Interviewer: The target is the MTTase N-terminal domain of the ribosomal protein uS12 methylthiotransferase RimO, from Thermoanaerobacter sp.

Target sequence: KNVGIISLGCHKNTIDSEKMLAILKEKGYNIVNDENKADILIINTCGFIEDAKRESIECIIEMGKLKKHRLKYLIATGCLSERYNKELLKELPELDAVIGTGDFHKIAEVIEKIEK

Starting nanobody, numbered sequentially along the chain: EVQLVESGGGLVQPGGSLRLSCAASGFTFSTIYMSWVRQAPGKGLEWIGRILVEILIDYNPSLKSLVTISRDNSKNTLYLQMNSLRAEDTATYYCARAPSSYPSSGDDLDALDYWGQGTTVTVSS

All structures and outcomes here are computed, and none has been tested by experiment.

What does V53L in the binder's CDR2 do?

Designer: Predicted affinity is about the same. Valine already rests against the target's I57 and E91, and leucine keeps both while reaching L92. That extra reach brings no clear benefit, so the starting sequence remains the working design.

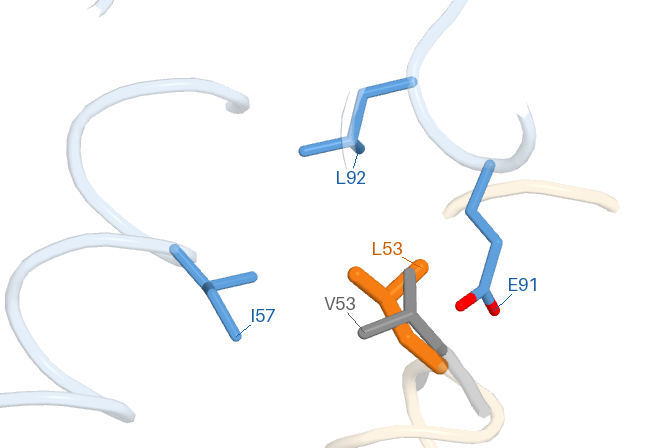
V53L beside target I57, E91 and L92, with the old side chain gray, the new one orange and target residues blue. Dashes in these pictures mark polar contacts in a single prediction; the text follows the consensus of the predictions, so the two can differ.

Interviewer: And I55W, in the same loop?

Designer: It is predicted to impair binding severely. Isoleucine sits among the target's I57, Y84 and E87, while its backbone hydrogen-bonds to K53. With tryptophan, the binder has no reliable placement, probably because the double ring is too bulky for that space. I55 stays.

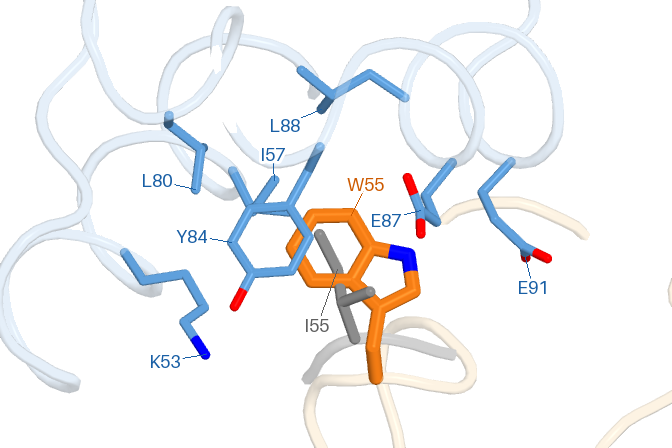
I55W with target K53, I57, L80, Y84, E87, L88 and E91.

Interviewer: How does the candidate with D58N in CDR2 fare?

Designer: Its predicted affinity is lower. The binder's D58 forms a salt bridge with target R54, although it also lies near the negative E50. Asparagine has a similar size but no charge, and the pose becomes uncertain. I infer that the attraction outweighs the repulsion, and D58 is retained.

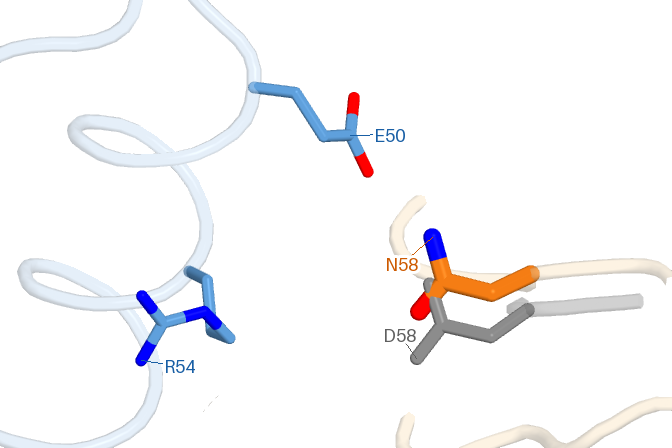
D58N with target E50 and R54.

Interviewer: What about D58W?

Designer: That is also expected to reduce affinity, and it is dropped. Tryptophan offers a broad aromatic surface but cannot form the salt bridge to target R54, and no dependable pose emerges.

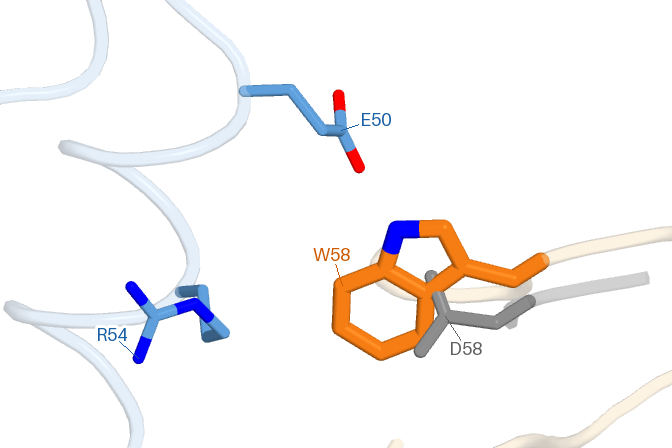
D58W beside target E50 and R54.

Interviewer: In CDR1, what happens with Y33V?

Designer: Predicted affinity is far lower, so Y33 stays. The tyrosine hydrogen-bonds to E58 on a target helix. Valine is short and has no polar group to offer, which may be why the binder no longer settles into a clear position.

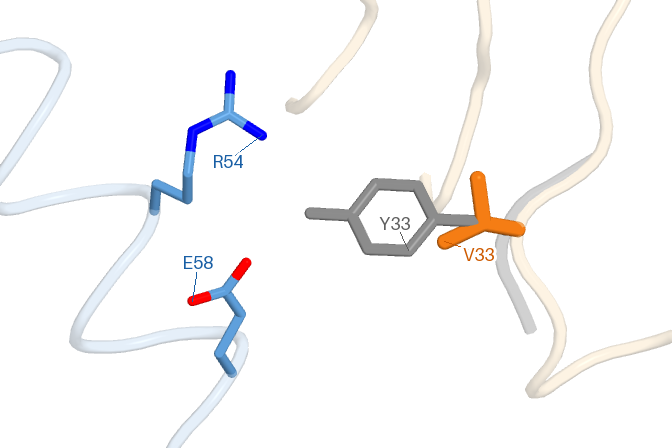
Y33V with target R54 and E58.

Interviewer: Back in CDR2, how does I55L compare?

Designer: It leaves predicted binding essentially unchanged. Leucine keeps the backbone bond to target K53 and the contacts with Y84 and E87. It trades I57 for L88 and adds a backbone bond to E91, while the binder's E54 loses its close approach to that glutamate's charge. These shifts seem to balance out, and the working design keeps isoleucine.

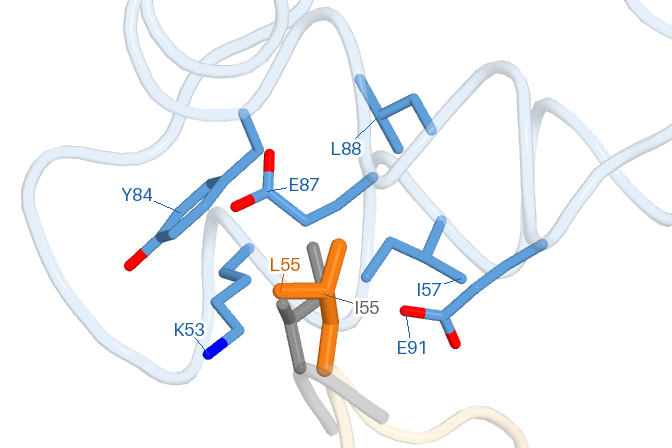
I55L among target K53, I57, Y84, E87, L88 and E91.

Interviewer: And E54S, next door?

Designer: This change is predicted to improve binding. Glutamate makes a backbone hydrogen bond to target E91, but also presses one negative charge against another. Serine keeps the backbone bond and adds a hydrogen bond of its own to E91, and binder V53 now touches target L92. Replacing a repelling group with a small donor is the likely benefit. S54 enters the working design.

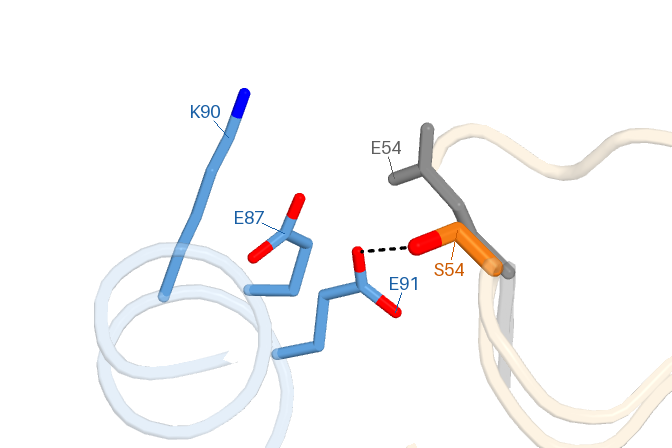
E54S with target E87, K90 and E91.

Interviewer: What does S100V do in CDR3?

Designer: It is expected to enhance affinity, and it is carried forward too. Serine only grazes the target's K65, whereas valine lies against E58 and I61. Its branched, nonpolar side chain plausibly suits that isoleucine and the carbon stem of the glutamate.

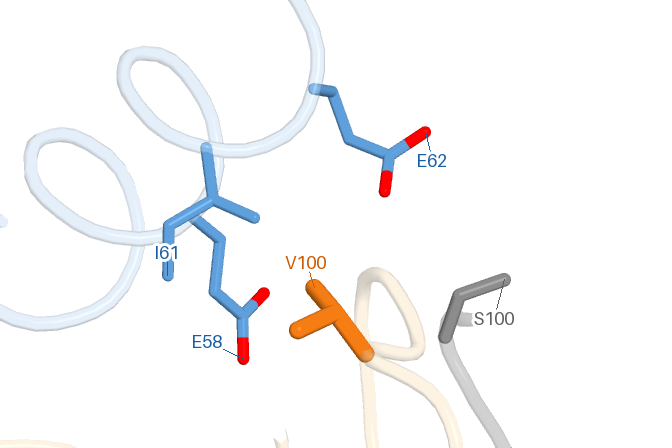
S100V with target E58, I61 and E62, the old binder laid onto the new pose.

Interviewer: How about L56Y in CDR2?

Designer: Predicted affinity is much lower. Leucine nestles against the target's R54 and I57, but with tyrosine the complex cannot be placed with confidence. A longer, rigid ring may not fit so close to the helix. L56 remains.

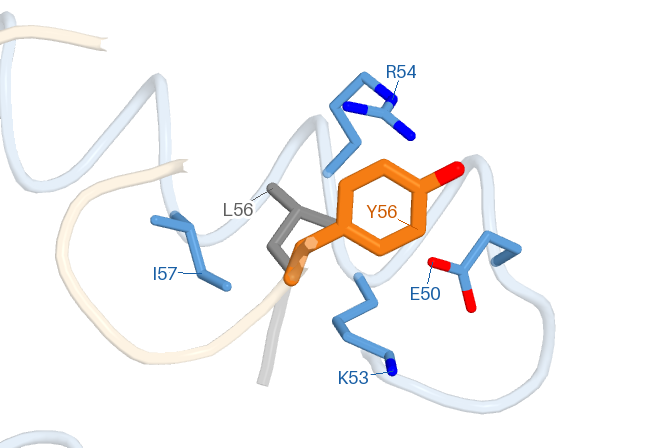
L56Y laid onto the earlier design's pose, with target E50, K53, R54 and I57.

Interviewer: What is the outcome for I55V?

Designer: It is predicted to impair binding and is set aside. Valine retains the backbone bond to target K53 and still meets Y84 and E87, but loses I57. Leucine also gives up I57, yet gains other contacts, while the shorter valine gains none. Taken with tryptophan, this suggests a space suited to a medium-sized aliphatic side chain.

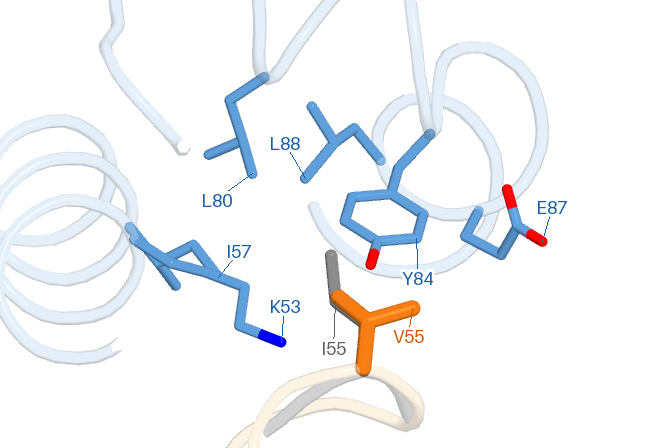
I55V with target K53, I57, L80, Y84, E87 and L88.

Interviewer: And the candidate with S101Y in CDR3?

Designer: That is expected to reduce affinity sharply. Serine has no consistent contact with the target, and tyrosine both hydrogen-bonds to R54 and leans on it. However, the binder's neighbouring V100 loses its hold on target E58 and I61. The new contacts apparently come at the cost of more useful packing, so S101 is kept.

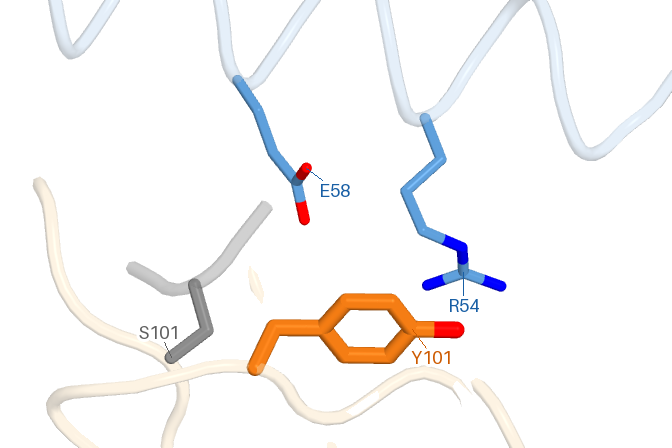
S101Y with target R54 and E58.

Interviewer: What if S54E puts the glutamate back into the working design?

Designer: Predicted affinity is far lower. The backbone bond to target E91 survives, but serine's additional hydrogen bond is gone and the like charges are close again. The preference for serine therefore holds with or without binder V100, and S54 stays.

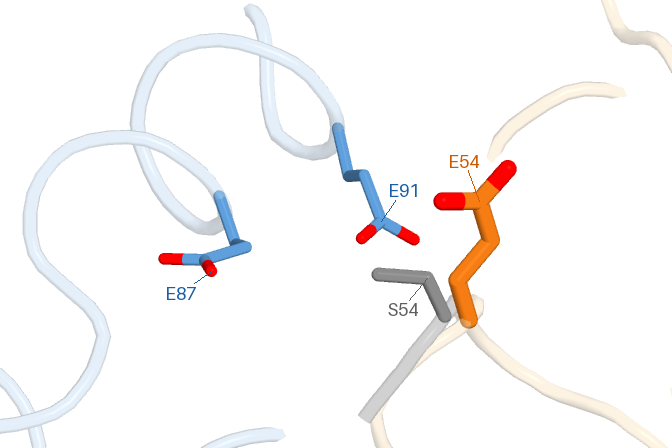
S54E with target E87 and E91.

Interviewer: How does L52I in CDR2 turn out?

Designer: It is predicted to impair binding. In the working design, leucine touches both I57 and I61 of the target. Isoleucine keeps only I61, and the binder's T31 loses its own contact with that residue. The side chains are the same size, so branching nearer the backbone probably spoils the fit. Leucine is retained.

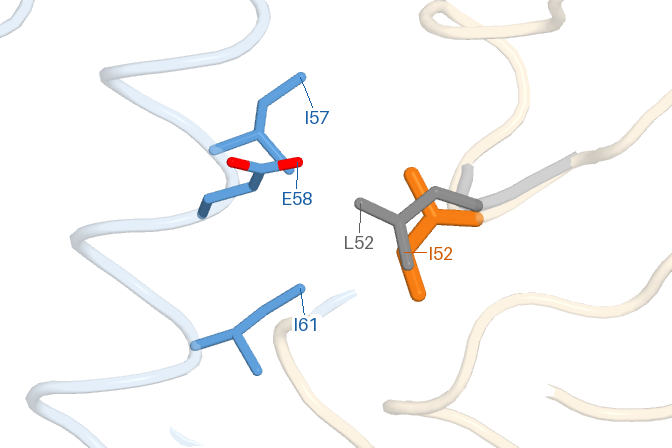
L52I with target I57, E58 and I61.

Interviewer: What about Y33R in CDR1?

Designer: This is expected to reduce affinity greatly. Arginine could in principle pair with target E58, the tyrosine's hydrogen-bond partner, but no trustworthy pose results. Since valine also fares badly, the position may depend on a rigid ring holding a hydroxyl in place. Y33 stays.

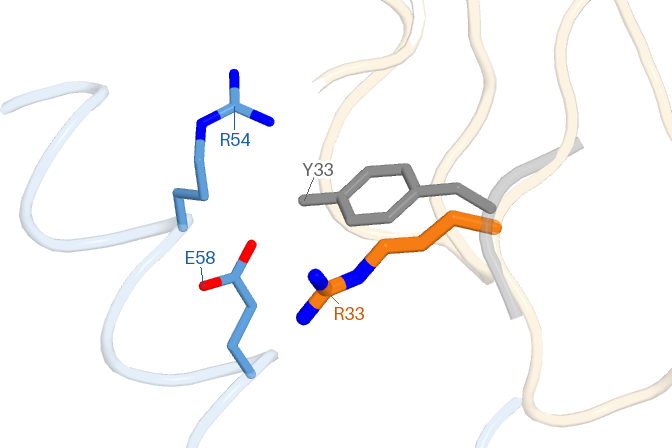
Y33R laid onto the earlier design's pose, with target R54 and E58.

Interviewer: And I32Y, just beside it?

Designer: Predicted affinity is higher, and Y32 joins the working design. Neither isoleucine nor tyrosine makes a lasting contact with the target, so the contacts do not explain the gain. An effect on the shape of CDR1 is possible, but that is conjecture.

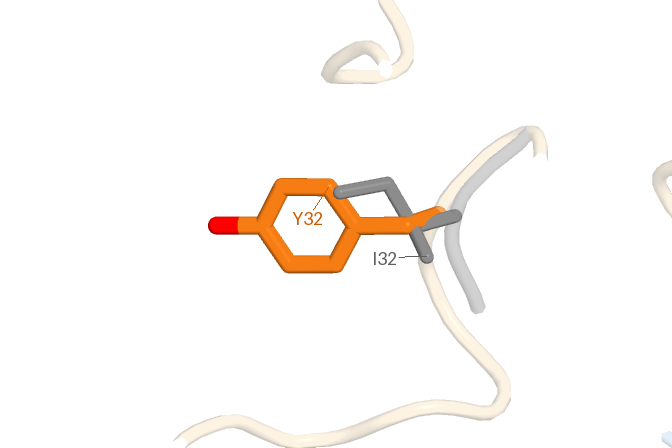
I32Y, with no target residue close enough to be drawn.

Interviewer: What does D58Q do in CDR2?

Designer: It is predicted to impair binding severely and is not kept. Glutamine is polar but neutral, so it cannot replace the salt bridge to target R54, and the binder's placement becomes unreliable. Asparagine, tryptophan and glutamine differ in shape but all lack the negative charge, which points to charge as the important feature.

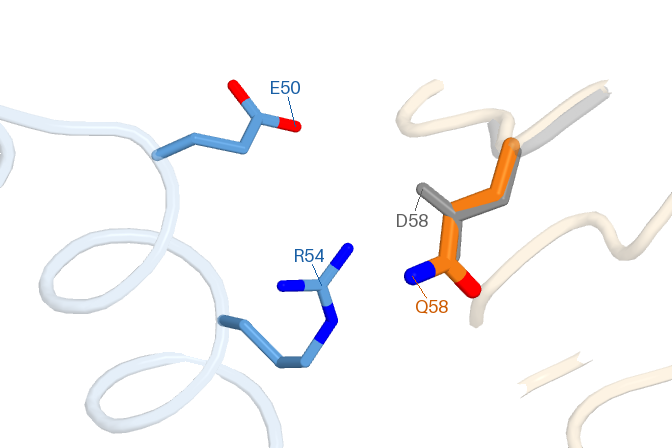
D58Q laid onto the earlier design's pose, with target E50 and R54.

Interviewer: Which candidate ranks highest overall?

Designer: The one combining I32Y, E54S and S100V. Its predicted affinity is far higher than that of the starting nanobody, and its interface is modelled with confidence.

Final sequence: EVQLVESGGGLVQPGGSLRLSCAASGFTFSTYYMSWVRQAPGKGLEWIGRILVSILIDYNPSLKSLVTISRDNSKNTLYLQMNSLRAEDTATYYCARAPVSYPSSGDDLDALDYWGQGTTVTVSS

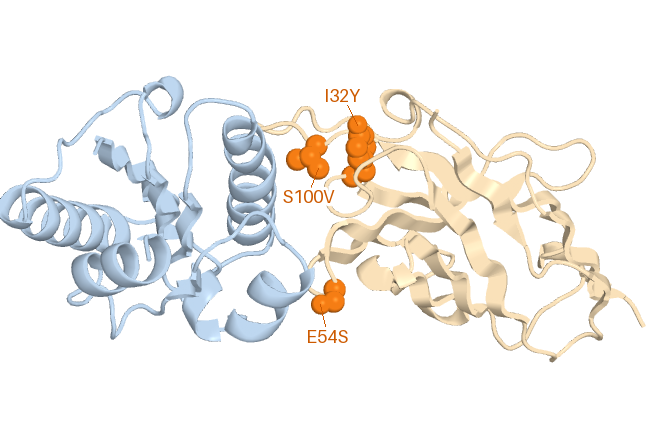
The whole final complex, with the target pale blue, the binder pale orange and the side chains that differ from the start as orange spheres.

Interviewer: So what does this target want from a binder?

Designer: The predictions favor closely fitted aliphatic side chains over the target's I57 and I61. CDR2 supplies most of them: leucine at 52 and 56, valine or leucine at 53, and isoleucine or leucine at 55, which reaches target Y84 and E87. The binder's V100 extends this packing from CDR3, and its T31 also touches target I61.

Around that patch, they favor a matched partner for the target's charged residues: binder Y33 for target E58, binder D58 for target R54, and a small neutral donor, binder S54, for target E91. Tyrosine is preferred at binder position 32 for reasons that remain unclear. In the final model, binder Y102 also lies against target E55, C59 and E62, and framework N73 hydrogen-bonds to the backbone of target E91, though no candidate tests either position.

On the binder, the predictions argue against large rings at 55, 56 or 101, a shorter side chain at 55, isoleucine at 52, a negative charge at 54, and giving up either the tyrosine at 33 or the charge at 58.